# A minibinder against a Panacea domain protein

The starting design is a 94-residue, four-helix minibinder that lays its first two helices against a bacterial antitoxin SocA-like Panacea domain-containing protein. All structures and binding outcomes here are computed, not measured.

Target: MILDHSREKLFNAIIYFATNTHKCGKVKLFKLLYFFDFMHFSETGRSVTGLTYYAWKMGPVPADLSPELIPQGSTELSKHLSIEKIPTGYDKEMVKFVPKHEFNEGVFSKRELCILKSLAEEYQNSAAQEMIEATHLENQPWHRIWEVEGRKQQEIPYLLALKSQEAEEMEKTINENKNAWAEFFDQ

Starting design: MKKAEKLIDIILKMAERSIKNPRFVDYNADEVLEIVGKFLKKKKKGKDDRKIKKLLQRGDEFKKEYRKSPDDKKILKLFLKFVKVVIDFLLKLA

Binder helices 1 and 2 meet the target's C-terminal helical stretch, including the aromatic patch of W181, F184 and F185. The loop between them reaches target S42, E166 and M170, while the end of helix 3 and start of helix 4 lie near target K110 and R111.

Every change is to the binder. Each variant is made from and compared with the template, the best design so far.

## Helix 2 and its surroundings

Is a variant with R23E, E31M and K63A likely to gain or lose affinity for the target?

Prediction: Likely to lose it. Loop residue R23 bonds to the target's S42 backbone and pairs with E166, E31 in helix 2 hydrogen-bonds to target W181, and K63 in helix 3 only grazes the target. The variant cannot be placed reliably. Charge repulsion from E166 is a plausible cause, but no change is isolated.

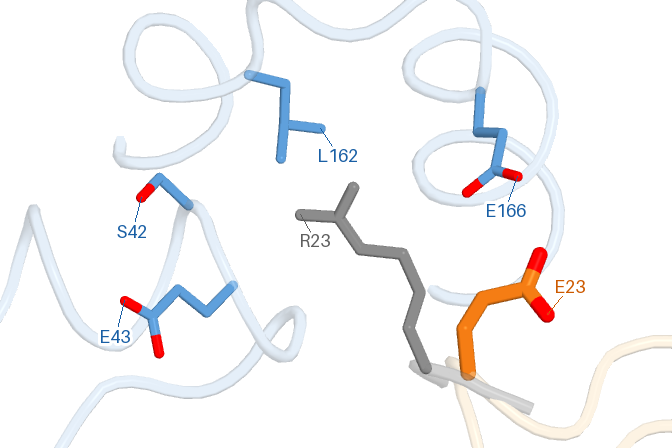
R23E near target S42, E43 and E166, with the old side chain gray, the new one orange and target residues blue. These views use one predicted model apiece and draw its polar contacts as dashes; the description keeps to bonds found in a majority of the models.

After D30P, E34L and R67K, does the binder bind more or less avidly?

Prediction: Less avidly, it seems. In helix 2, D30 pairs with target R46 and E34 rests on target W181; R67 in helix 3 bonds to the target backbone from G106 to F108. The new arrangement is uncertain. Proline removes a charge and may distort the helix, though any of these changes could contribute.

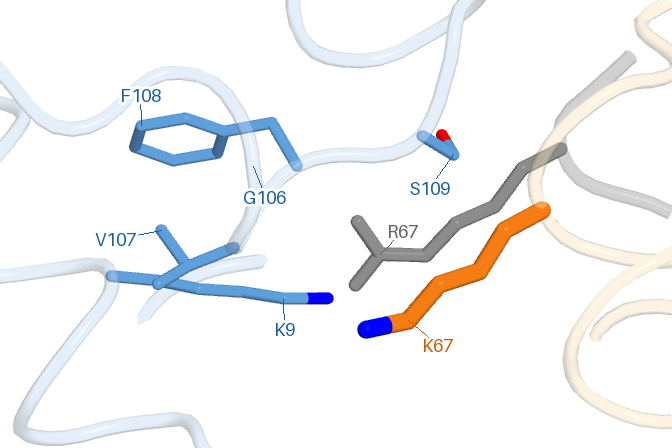
R67K near target K9 and G106 through S109.

How does the K38E variant compare with the template in affinity?

Prediction: It matches closely. Either side chain lies against target W181 and F185, suggesting that this helix 2 position contributes through its carbon stem more than its charge. The starting design remains the template.

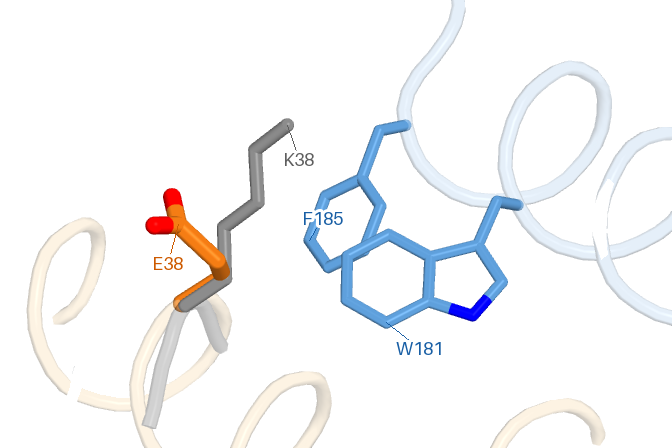
K38E beside target W181 and F185.

## Around target R111 and the aromatic patch

Is D72K likely to gain or lose affinity?

Prediction: Likely to gain it, and this becomes the template. The helix 4 residue gives up a salt bridge with target R111, even placing like charges together, but hydrogen-bonds to the target's E43 backbone. Binder F24 also settles against target T44 and G45. These gains may outweigh the bridge and some contacts lost elsewhere.

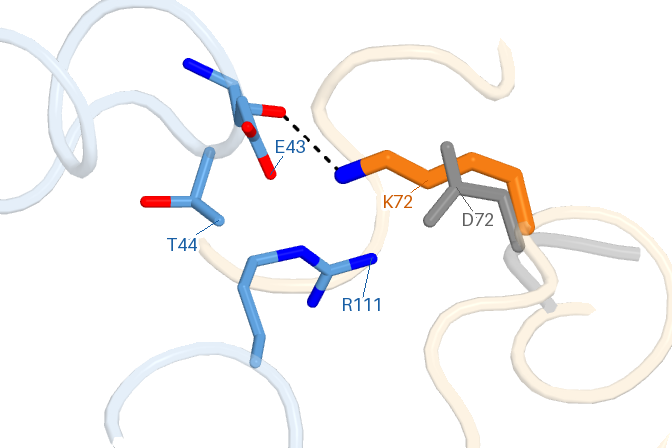
D72K near target E43, T44 and R111.

With M14T, R17E and E34Y, is binding more or less avid?

Prediction: Far less avid. In helix 1, M14 only brushes target N177, whereas R17 bonds to it and pairs with target E176. E34 rests on target W181. No dependable placement emerges for the variant. Reversing the charge facing E176 is a reasonable suspect, though the effects cannot be separated.

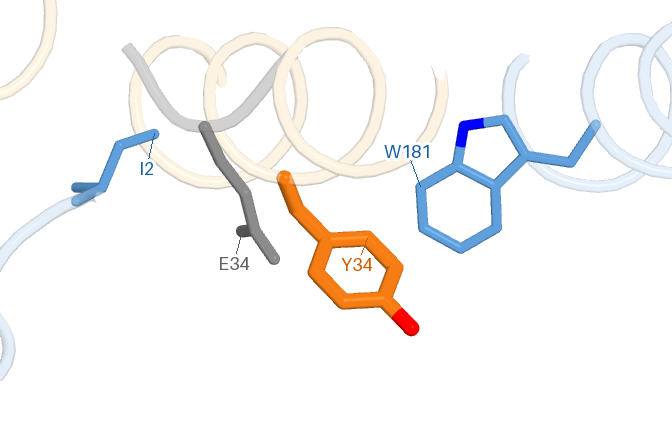
E34Y near target I2 and W181.

How does E34K alone compare with the template?

Prediction: About level, so it is not kept. Lysine lies on target W181 as glutamate does, and its closeness to the positive target R46 has no evident net cost.

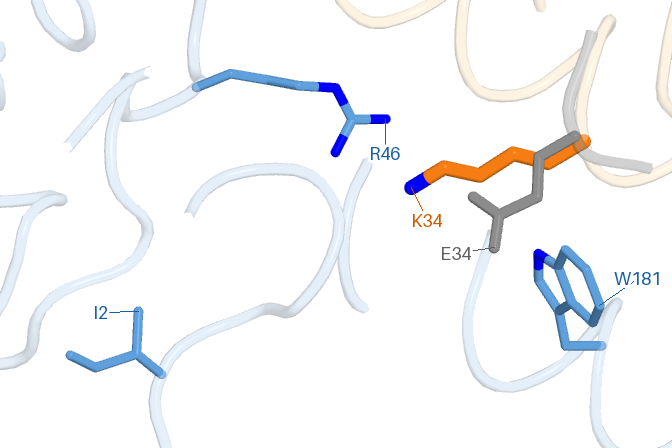
E34K near target I2, R46 and W181.

Would F39L be expected to raise or lower affinity?

Prediction: Lower it. Both side chains reach from helix 2 to target F184, and the variant even adds contacts with target I2 and T44. The contacts alone do not explain the loss; perhaps an aromatic ring fits better than the smaller leucine.

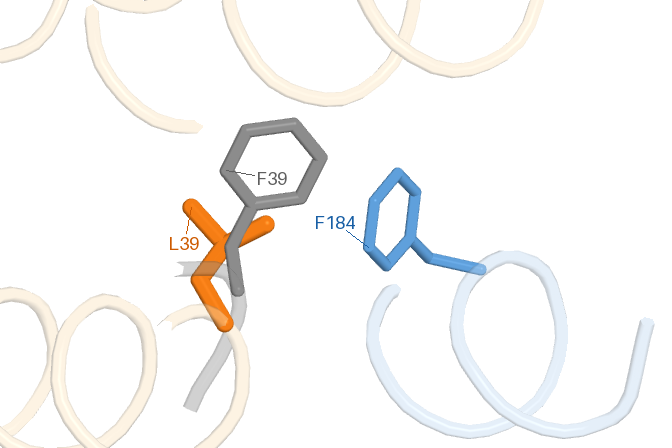
F39L beside target F184.

After D26Y, E31F and D60E, does the binder hold on more or less avidly?

Prediction: Less avidly. In helix 2, Y26 keeps contact with target T44 but loses aspartate's salt bridge to R111. F31 leans on target N177, forfeiting glutamate's bridge to R46 and hydrogen bonds to N177 and W181. E60 in helix 3 merely grazes target I2. The lost polar pairings probably matter, although neither aromatic is tested alone.

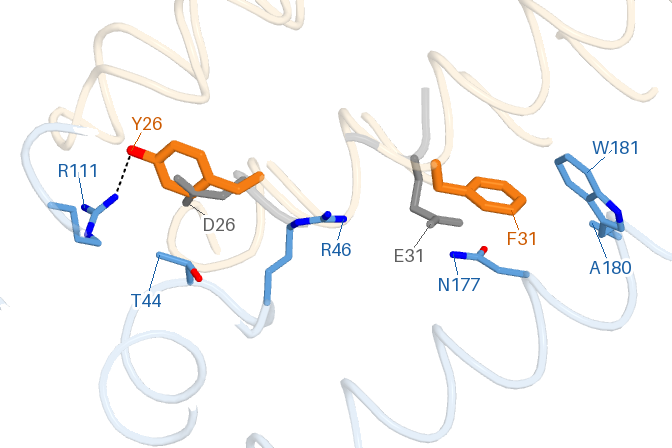
E31F and D26Y near target T44, R46, R111, N177 and W181.

Where does E34S stand relative to the template?

Prediction: Roughly equal, and the template stays. Even small serine touches target W181. Together with the lysine result, this suggests that position 34 needs no particular charge.

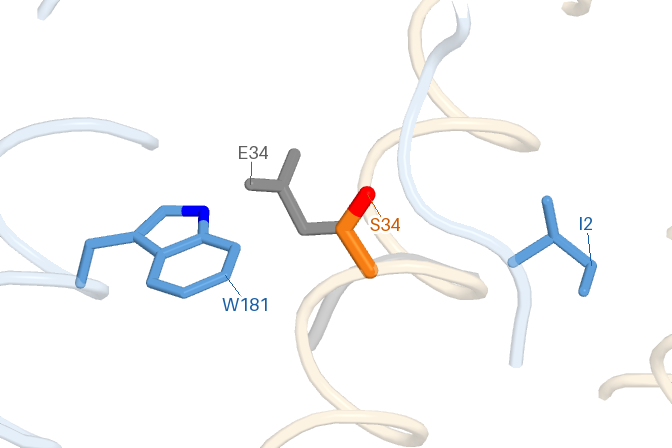
E34S near target I2 and W181.

Is L7V likely to strengthen or weaken binding?

Prediction: Likely to weaken it. Valine still meets target F184 from helix 1, so no lost contact accounts for this. Its shorter side chain may pack less snugly, and it favors helices less than leucine does.

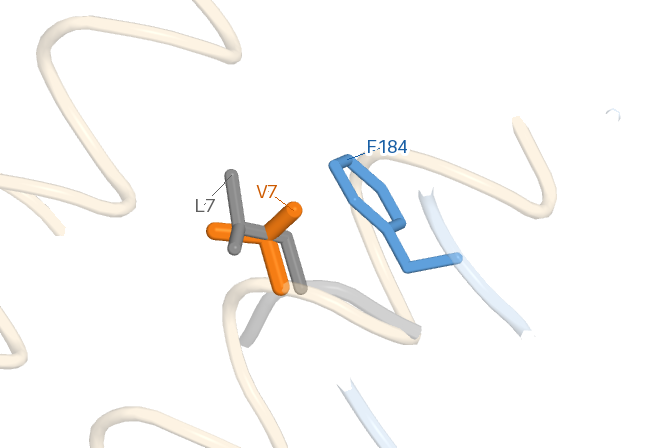
L7V beside target F184.

## The first two helices and the loops

With K3L, R23K and I35F, does the binder bind more or less avidly?

Prediction: More avidly, and all three carry forward. L3 in helix 1 rests on target F184, which lysine only skims. K23 preserves arginine's bonds to target S42 and E166 and adds contact with E43. In helix 2, I35 touches target W181, while F35 also reaches A180, F184 and F185. Fuller coverage of the aromatic patch is a likely explanation, but the credit belongs to the set.

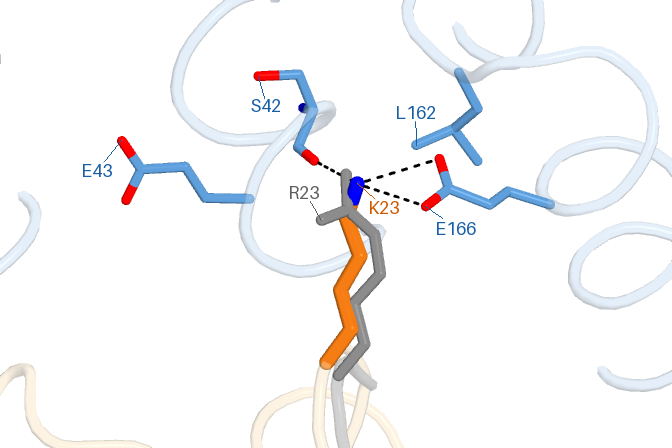
R23K near target S42, E43 and E166.

How does D26E measure up against the template?

Prediction: It outperforms the template and replaces it. Both acids touch target T44 and pair with R111. Glutamate's extra reach may ease that pairing; elsewhere, binder K6 regains a salt bridge with target E183 and binder N21 meets target E169.

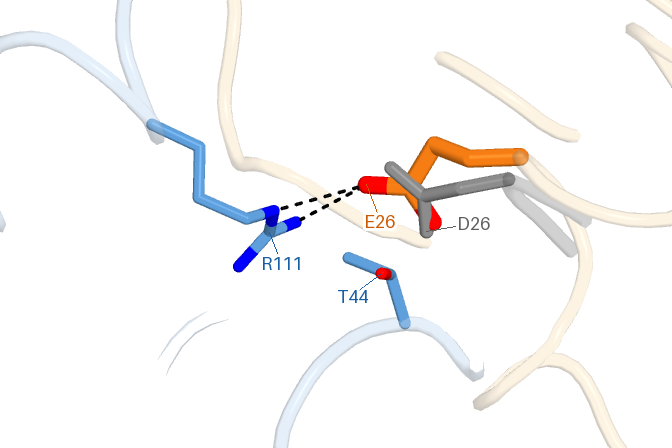
D26E beside target T44 and R111.

Is P70T likely to gain or lose affinity?

Prediction: Likely to gain it, so T70 is kept. Like proline, threonine lies against target K110 and R111 and bonds to R111 through its backbone. The unchanged contacts offer no explanation, though removing proline could let the loop before helix 4 relax.

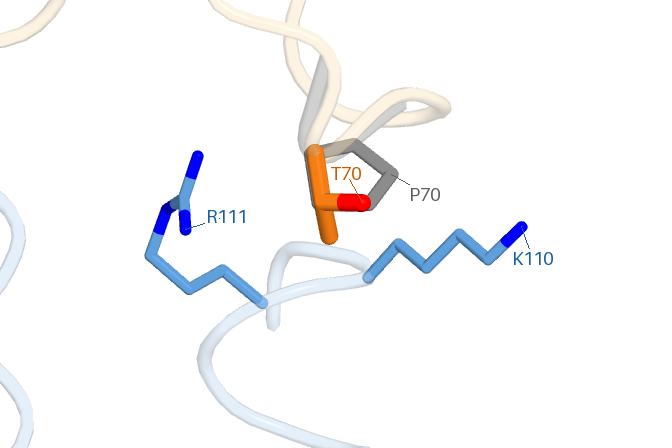
P70T beside target K110 and R111.

After I10F, E34K and K68A, is binding more or less avid?

Prediction: More avid, giving a new template. In helix 1, F10 keeps isoleucine's contact with target F184 and trades A180 for N177. Position 34 stays on target W181, and position 68 in helix 3 remains marginal to target K110. Since E34K alone is neutral on an earlier template, the new ring is a plausible contributor, but it is not isolated.

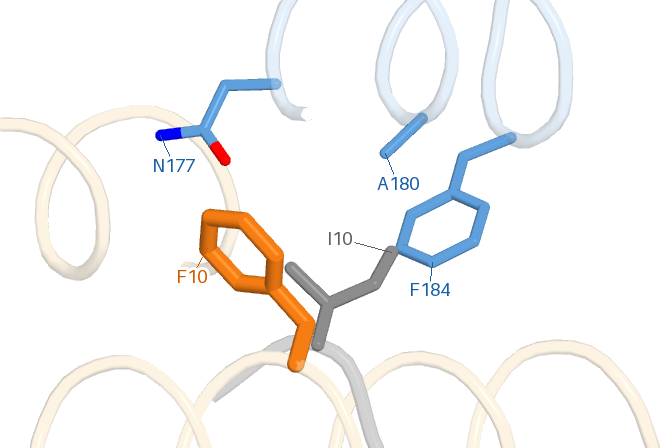
I10F near target N177, A180 and F184.

How does F24V compare with the template in affinity?

Prediction: It falls short. From the loop after helix 1, phenylalanine spans target T44, G45, L162, E166 and M170, whereas valine reaches only M170. Binder K13 also loses its bridge to target E176. Valine appears too small to fill this site.

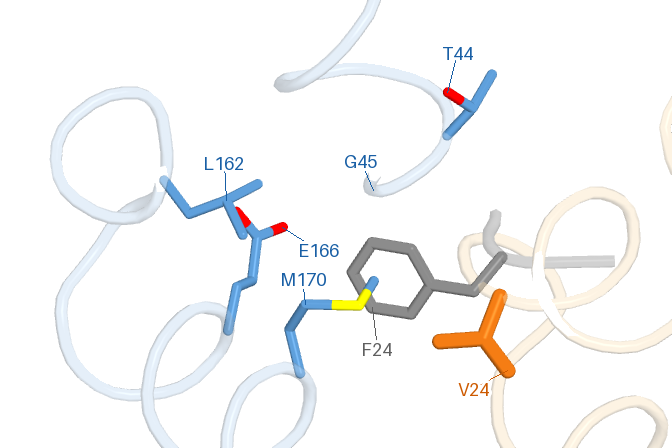
F24V near target T44, G45, L162, E166 and M170.

Would G59N be expected to raise or lower affinity?

Prediction: Likely neither, and the template stands. Neither residue makes lasting contact with the target from helix 3, which probably explains the indifference.

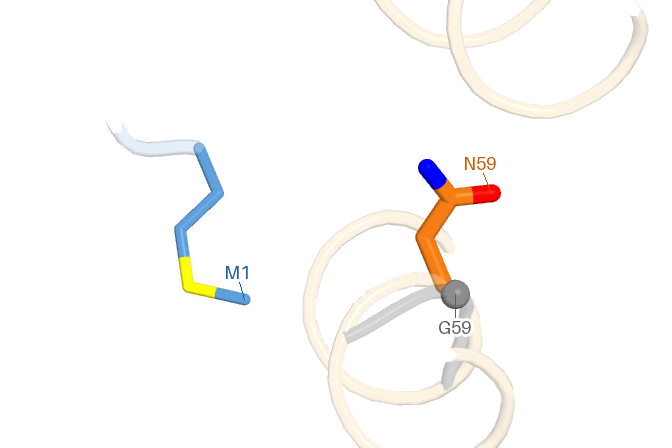
G59N near target M1.

After T70I, does the binder bind more or less avidly?

Prediction: Apparently neither, so T70 stays. Isoleucine keeps the packing on target K110 and R111 and the backbone bond. Threonine's hydroxyl therefore seems dispensable; its advantage over proline may lie in backbone freedom or the branched shape it shares with isoleucine.

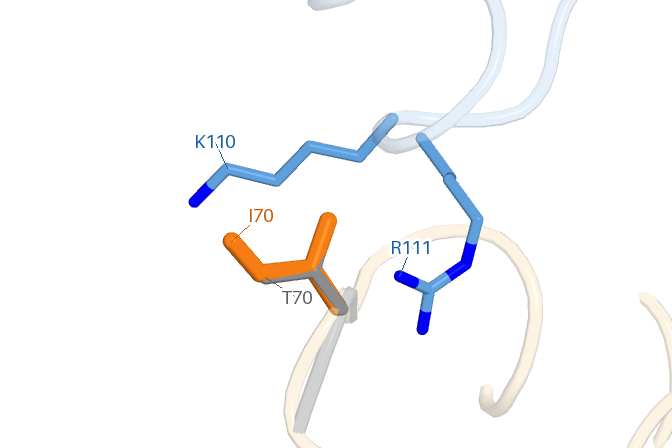
T70I beside target K110 and R111.

## What the target asks of a binder

The best design carries K3L, I10F, R23K, D26E, E34K, I35F, K68A, P70T and D72K. It is predicted to bind far better than the start, with a confidently modelled interface.

Best design: MKLAEKLIDFILKMAERSIKNPKFVEYNADEVLKFVGKFLKKKKKGKDDRKIKKLLQRGDEFKKEYRASTDKKKILKLFLKFVKVVIDFLLKLA

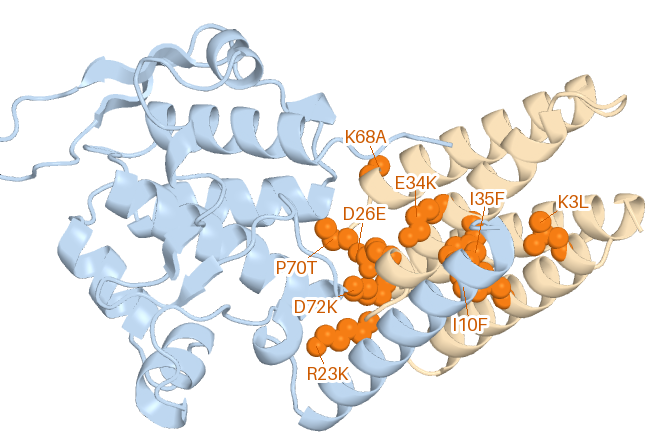
The whole final complex, with the target pale blue, the binder pale orange and side chains that differ from the start as orange spheres.

The predictions favor large hydrophobic side chains around target W181, F184 and F185: binder L7 and F39, along with L3, F10 and F35, which arrive only in combinations. They also favor a ring at binder 24, between the target's T44 loop and M170.

Around these, the favored design sets positive residues at binder 6, 13, 17 and 23 against target E183, E176 and E166, and acids at binder 26, 30 and 31 against target R111 and R46. Binder R67 and K72 bond to the target backbone, while threonine or isoleucine is preferred to proline at 70. Binder positions 34, 38 and 59 tolerate the single changes tried.

The predictions argue against shrinking binder residues 7, 24 or 39. Less certainly, because the evidence comes from grouped changes, they discourage acids at 17 or 23, aromatics at 26 or 31, and proline within helix 2.